# A minibinder against 3-deoxy-manno-octulosonate cytidylyltransferase

The starting design is an 85-residue helical minibinder that lays its second helix across a bacterial enzyme, 3-deoxy-manno-octulosonate cytidylyltransferase. All structures here, and the binding outcomes drawn from them, are computed rather than measured.

Target sequence: MTKIYGIVPARMAASRFPGKPMYPILGRPMVEHVFLRAAMYQGWSKLTLATCDDEIANFAASKGISCTMTGSHHTRALDRVAEAVQRLGEPVAEDDIVVCVQGDEPMMRPDMINVVIEPLLHDASKAGTILAMHIVDKDIWTNPDTVKLVHNATGEVLYTSRAPLPYCKGEFSADLMARRIYGIFAFRWKYLKMFTEHAETRLEQLEACDSNRILDMSFRQHIAPYPNIQSYSVDSPGDIALVEKYMQGDALWESYK

Starting design: GEEERERERARLERRLAALERAYRRVKERQRRLKALLARVLAAGGSSGRYKRRVERIRRAIARALYIKGELAVAIQTIEVMLAKL

This is the structural model for those sequences.
């Protein structure tokens, strides 16, 4: 039976938002929101934070949250995730599934985890999936902090970029079907392991997006389409007020406040 | 003007209804395929034919899941366009 491992990477040294994982949202650290929401998915063989910071590890211990220490040298979240898998203290099979739930998605929903896992469970030719959220707002589409993607007719990812993709001849509209990366990824372990053993690639460096390394390796990454919801990633301190506003009306928050 | 806006609204509402019907159909297909998979797994087996049958059902589930996701996004697209009329 295929096992499913969840890893929440987090580190204090964020270039635009130092200390981000521990910044409070409605009185709880951002990383705690992510972990508690991810924990609502019932199919984990194991779910753990992955960090290089004692502050995050000590917080996790104080709350009974699983935490795996990783090296401080990782610059990409997926490299940290791969190390955390290797440090779980149990063997992980090549066909087991690893889910990265990024620590800056405090409004993530547990159904998103099922959505990224299911395609891999049923198709061994896929290396991974990425949650692809519909863009309905021009400002999000043009924002270089947001990574956009394009895919072929069957949902295989062709390229990811901070540029506005796809090309829009006229006025932007939801009908363009533009997608952004939402920070939830699933991989078969063998492909994630090969990913972390491969050097950073040119397109990955230019776009500052490790999904392009997957594509440069000719691995099949597939979208998991997801409609736009009021679920805001945190990239800078200015995002906190917006997240707090929408989280107060969020039924999931009510379940763990 | 207003006549053109009303004509476009009617067009979008027809598209929305068609997408919603398609969404319900694929959701039901997904449910039936998952129930079929559960029955096939419970019956058990180890033959190549059994394994290929399990794989076919799983791929059909994965395709239904993808189609359902795309339909949800398409429905939202129409809803956003209607809200702007």
């Amino acid at each position: 039976m295929t096992k499913i491992y969840g890893i929440v990477p987090a580190r204090m040294a964020a270039s635009r938002f130092p200390g981000k994982p521990m910044y409070p949202i409605l009185g709880r650290p951002m990383v705690e929101h992510v972990f508690l929401r991810a924990a609502m998915y019932q199919g984990w063989s194991k779910l753990t934070l992955a960090t290089c910071d004692d502050e995050i590890a000590n917080f996790a211990a104080s709350k009974g949250i699983s935490c795996t220490m990783t090296g401080s040298h990782h610059t990409r979240a997926l490299d940290r995730v791969a190390e955390a898998v290797q440090r779980l203290g149990e063997p992980v099979a090549e066909d087991d599934i690893v889910v990265c739930v990024q620590g800056d998605e405090p409004m993530m929903r547990p159904d998103m985890i099922n959505v990224v896992i299911e395609p891999l469970l049923h198709d061994a030719s896929k290396a991974g999936t990425i949650l692809a959220m519909h863009i309905v707002d021009k400002d999000i589409w043009t924002n270089p902090d947001t990574v956009k993607l394009v895919h072929n007719a069957t949902g295989e990812v062709l390229y990811t970029s901070r540029a506005p993709l796809p090309y829009c001849k006229g006025e932007f509209s939801a009908d363009l079907m533009a997608r952004r990366i939402y920070g939830i990824f699933a991989f078969r372990w063998k492909y994630l392991k090969m990913f972390t053993e491969h050097a950073e690639t040119r397109l990955e460096q230019l776009e500052a997006c490790d999904s392009n390394r997957i594509l440069d390796m000719s691995f099949r990454q597939h979208i998991a389409p997801y409609p736009n919801i009021q679920s805001y990633s945190v990239d800078s301190p200015g995002d906190i007020a917006l997240v707090e506003k929408y989280m107060q009306g969020d039924a999931l928050w009510e379940s763990y406040k | 003007g207003e006549e053109e806006r009303e004509r476009e609204r009617a067009r979008l509402e027809r598209r929305l209804a068609a997408l919603e019907r398609a969404y319900r159909r694929v959701k039901e297909r997904q449910r039936r395929l998952k129930a079929l998979l559960a029955r096939v797994l419970a019956a058990g087996g180890s033959s190549g034919r059994y394994k290929r049958r399990v794989e076919r059902i799983r791929r059909a589930i994965a395709r239904a899941l993808y189609i359902k996701g795309e339909l949800a996004v398409a429905i939202q697209t129409i809803e956003v366009m209607l809200a702007k009329l």

At one end of the interface, binder residues Arg58, Ile61 and Ala62 gather around the target's His122. In the middle, the binder's Tyr66 and Glu70 rest against target Pro225. At the other end, its Val73, Gln76 and Thr77 meet target His134. Swaps are always in the binder, and residues numbered above 85 are always the target's.

## The middle of the second helix

The first mutant changes Tyr66 to His and Gln76 to Thr. Tyr66 lies against Thr154, Gly155, Ile223 and Pro225, while Gln76 hydrogen-bonds to His134 and the Asn228 backbone. The pair is predicted to be very detrimental to binding. No reliable pose emerges, perhaps because the smaller side chains loosen two patches at once.

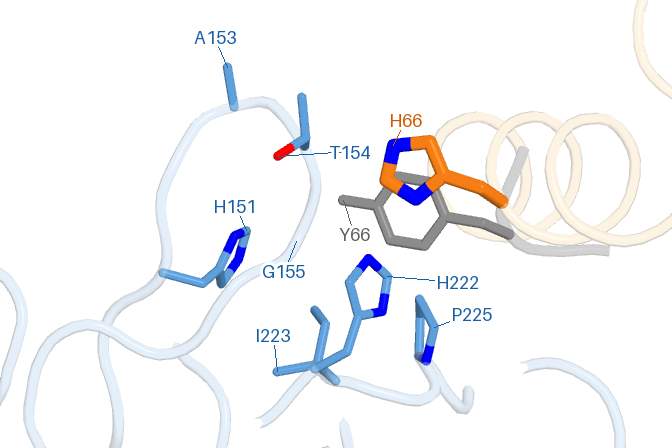
Tyr66 to His, overlaid on the earlier pose near Ile223 and Pro225, with the old side chain gray, the new one orange and target residues blue. The close-ups each come from a single predicted structure, whose polar contacts are dashed; the discussion ignores those that don't recur across predictions.

Again from the start, Tyr66 goes to Thr, as does Val73, which touches His134, Met177, Tyr226 and Pro227. This binder is expected to stick far worse than the starting design. It cannot be placed with confidence. Threonine probably covers too little of the ring's surface, or brings an unwelcome hydroxyl to valine's largely nonpolar site.

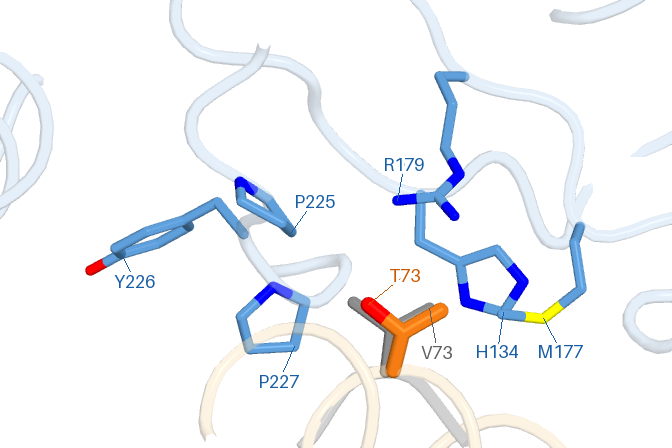
Val73 to Thr, overlaid on the earlier pose near His134, Met177 and Pro227.

## The His122 and Met177 patches

Next come Ala62 to Ile and Ala74 to Glu. The first alanine touches His122, and the second only grazes Met177. Predicted association is favored over the start, so this becomes the working design, the base for further swaps. Ile62 reaches both His122 and Asp123, Glu74 settles against Met177, and binder Arg58 gains hydrogen bonds to His122 and the Leu121 backbone. The longer side chains plausibly fill gaps, though their contributions cannot be separated.

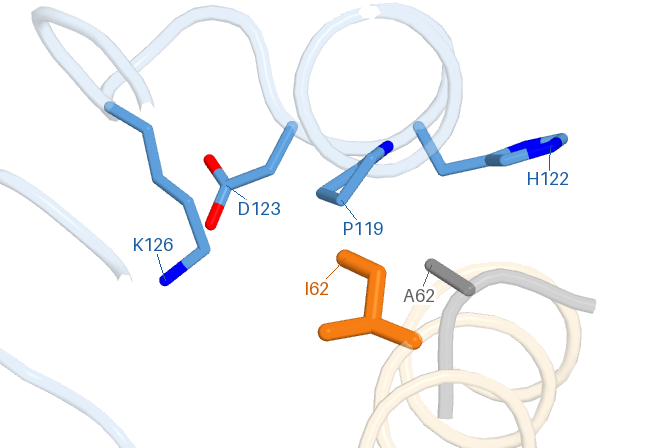
Ala62 to Ile, beside His122, Asp123 and Lys126.

Val73 to Ile and Val80 to Phe enlarge two side chains, the first touching His134 and Met177, the second Val136 and Ala174. When they are modeled, the complex is greatly destabilized. Ile73 touches more of the target, but Phe80 loses Ala174 and binder Thr77 loses its hydrogen bonds. The extra bulk may keep this end from seating.

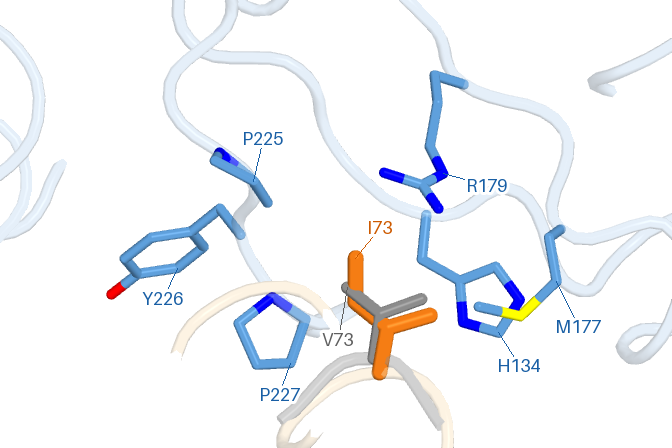
Val73 to Ile, among His134, Met177, Arg179 and Tyr226.

## Around Pro225 and Pro227

Gln30, which skims Glu118, goes to Asn, and Ala72, which rests on Pro227, goes to Trp. Applied to the working design, these swaps are predicted to harm binding. Trp72 adds Val115 and Tyr226, yet the binder loses Arg58's hydrogen bonds and the one from Gln76 to His134. The large ring may gain its contacts by nudging the helix.

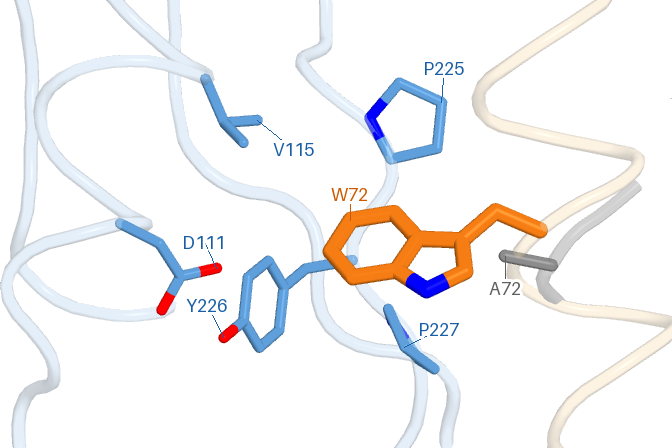
Ala72 to Trp, near Val115, Tyr226 and Pro227.

Ile62 to Asn is paired with Gly69 to Gln. Ile62 covers His122 and Asp123, and Gly69 scarcely meets Pro225. This mutant is expected to hold the target less well than the working design. Gln69 leans on Pro225, but Asn62 keeps only His122 and binder Ala72 leaves Pro227. Lost nonpolar surface at 62 or crowding at 69 could be responsible.

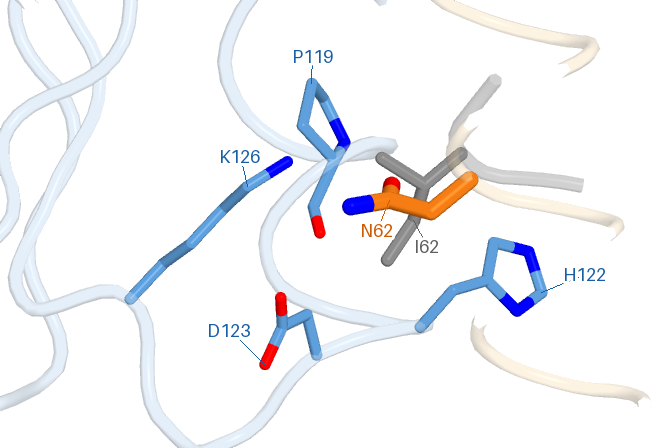
Ile62 to Asn, beside His122 and Asp123.

## Around His134 and Ala174

Arg58 to Lys and Thr77 to Val alter both ends. Arg58 hydrogen-bonds to His122 and the Leu121 backbone, and Thr77 to His134 and the Ala174 backbone. Computed association is strongly disfavored relative to the working design. With no trustworthy pose the cause is uncertain, although lysine may be unable to reproduce arginine's spread of hydrogen bonds.

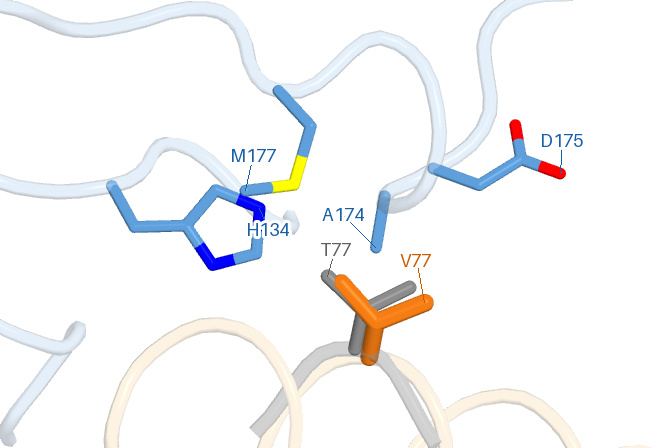
Thr77 to Val, near His134, Ala174 and Asp175.

The next swaps are Leu65 to Ile and Gln76 to Asn. Leu65 touches Glu118, and Gln76 spans His134, Val136, Pro227 and Asn228. The modeled complex is about as stable as before, and the working design stays unchanged. Ile65 still meets Glu118, while Asn76 loses Val136 but keeps glutamine's hydrogen bonds, suggesting that a shorter amide suffices.

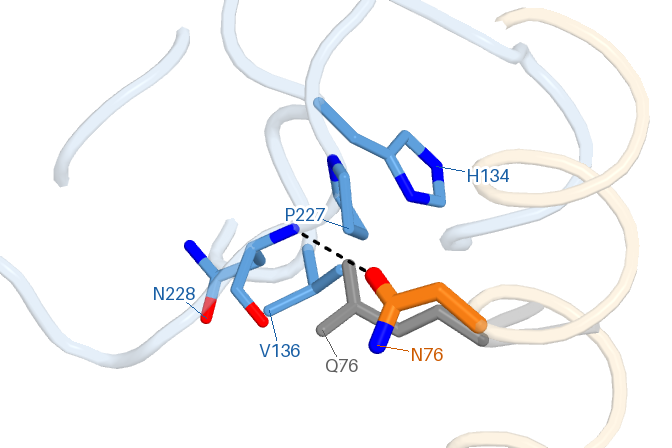
Gln76 to Asn, beside His134 and Asn228.

Leu19, which has no lasting target contact, goes to Val, while Thr77, which touches His134, Ala174 and Asp175, goes to Ala. The pair is predicted to benefit binding, and both swaps join the working design. Ala77 gives up threonine's hydrogen bonds but stays against Ala174. Elsewhere, binder Arg15 gains a salt bridge to Asp175, and Ile62 reaches Lys126. Those hydrogen bonds thus appear dispensable, and a smaller residue may let the binder settle, though Val19 could contribute indirectly.

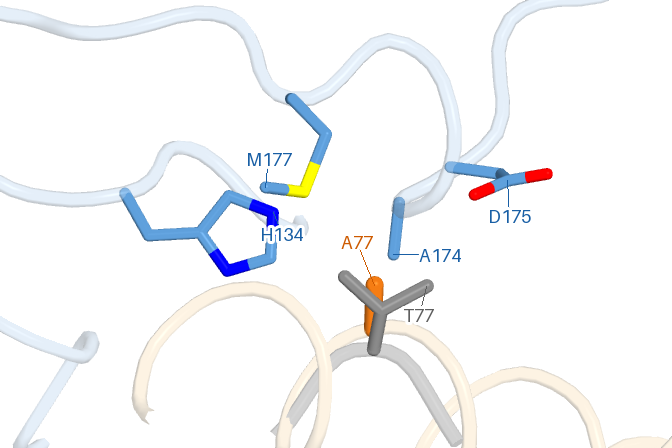
Thr77 to Ala, near His134, Ala174 and Asp175.

## Across the central strands

Leu37 to Glu comes with Tyr66 to Met. Leu37 only brushes His122, whereas Tyr66 now hydrogen-bonds to His151 and nestles among Ala153, Thr154, Gly155, His222, Ile223 and Pro225. This binder is predicted to stick far worse than the working design. The pose shifts, leaving Glu37 without a steady partner and Met66 just grazing the target's Pro18, Tyr23 and Pro237. A flexible chain without ring or hydroxyl probably cannot anchor the helix.

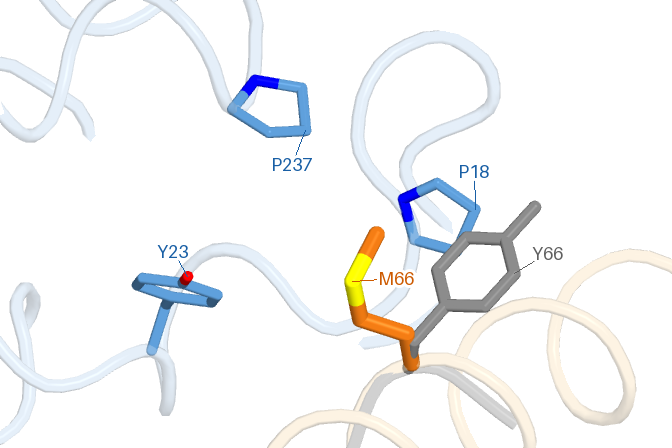
Tyr66 to Met, with the old binder overlaid on the new pose near target Pro18, Tyr23 and Pro237.

Gly69, at the edge of Pro225, goes to Trp, and Val80, on Val136 and Ala174, goes to Phe. Modeled association is heavily disfavored relative to the working design. Trp69 spreads over Val115, Pro119, Ala224 and Pro225, but Ile62 loses Asp123 and Lys126, and Phe80 again loses Ala174. Bulk seems to displace existing contacts.

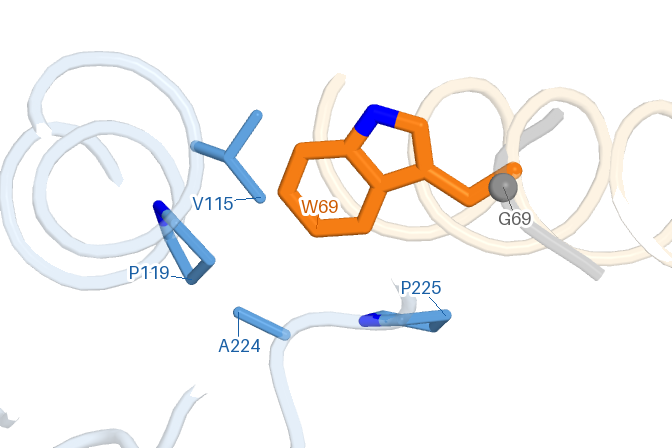
Gly69 to Trp, among Val115, Pro119, Ala224 and Pro225.

Gly69 to His revisits that spot by Pro225, while Gln76 to Ser replaces the amide bonded to His134 and Asn228. In the model, the complex is destabilized. His69 meets Val115 and Pro225, but Ser76 makes only faint contact, probably being too short to form glutamine's hydrogen bonds.

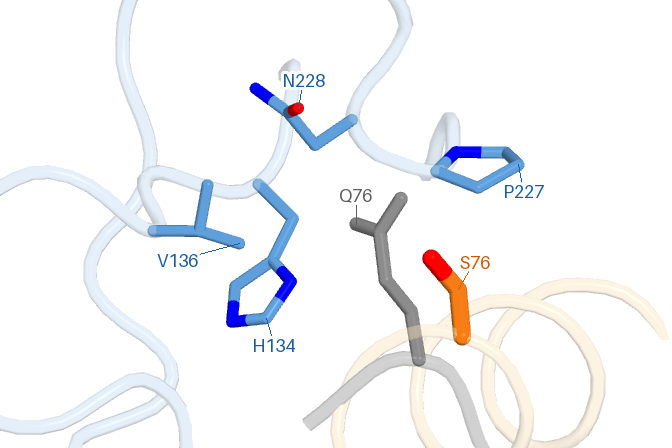
Gln76 to Ser, near His134, Pro227 and Asn228.

Ile62 to Ala trims the side chain covering His122, Asp123 and Lys126, and Gly69 to Asn adds one beside Pro225. Together they are predicted to weaken binding. Asn69 hydrogen-bonds to the Pro225 backbone, but Ala62 now touches Glu118 instead, and binder Lys34 loses its salt bridge to that residue. The new bond apparently does not repay the rearrangement.

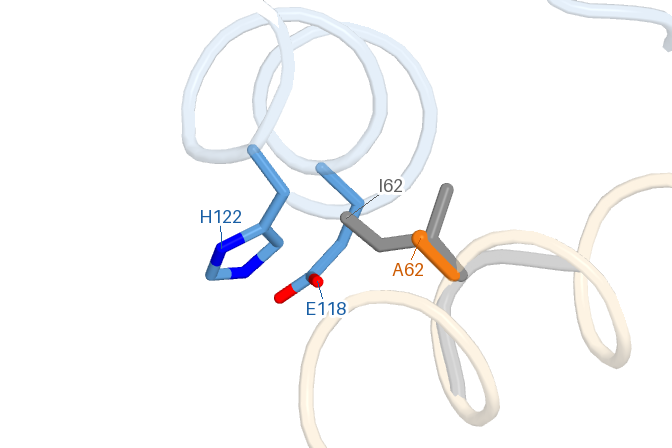
Ile62 to Ala, with the old binder overlaid on the new pose near Glu118 and His122.

Tyr66 to Asn and Gln76 to Trp replace the hydrogen-bond partners of His151 and His134, respectively. This mutant is expected to hold on far less well than the working design. No dependable pose is found, plausibly because asparagine underfills one site while tryptophan crowds the other.

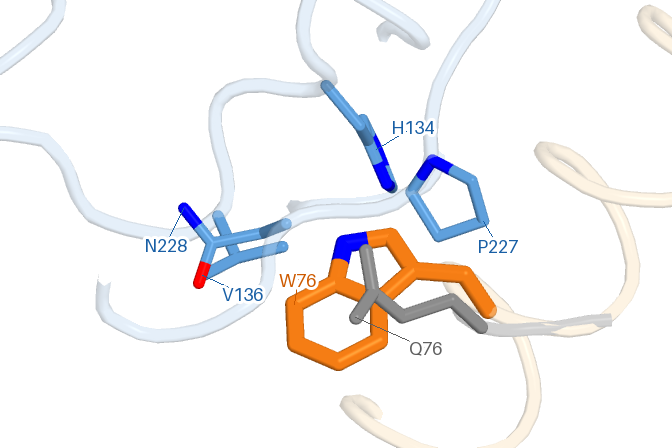
Gln76 to Trp, overlaid on the earlier pose near His134, Val136 and Asn228.

## The whole interface

The best design carries Leu19 to Val, Ala62 to Ile, Ala74 to Glu and Thr77 to Ala. It is predicted to bind far better than the start, with a confidently modeled interface.

Final design: GEEERERERARLERRLAAVERAYRRVKERQRRLKALLARVLAAGGSSGRYKRRVERIRRAIIRALYIKGELAVEIQAIEVMLAKL

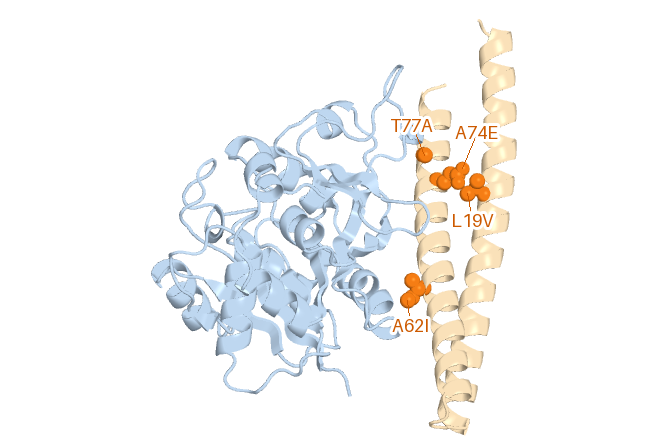
The final complex, with the target pale blue, the binder pale orange and side chains that differ from the start as orange spheres.

Because the swaps came in pairs, preferences at single positions remain inferences. The predictions favor tyrosine at 66, packed between Thr154 and Pro225 and bonded to His151. Around His122 they favor arginine at 58 and a branched nonpolar residue such as isoleucine at 62. At the other end they favor an amide at 76, a small residue at 77, valines at 73 and 80, and glutamate at 74 against Met177. Salt bridges from binder Arg15, Lys34 and Glu70 to target Asp175, Glu118 and Arg179, respectively, complete the interface.

The predictions disfavor designs that replace Tyr66, add a side chain at Gly69, or put large rings at 72 or 80. On this surface, added bulk often wins local contacts while costing others along the helix.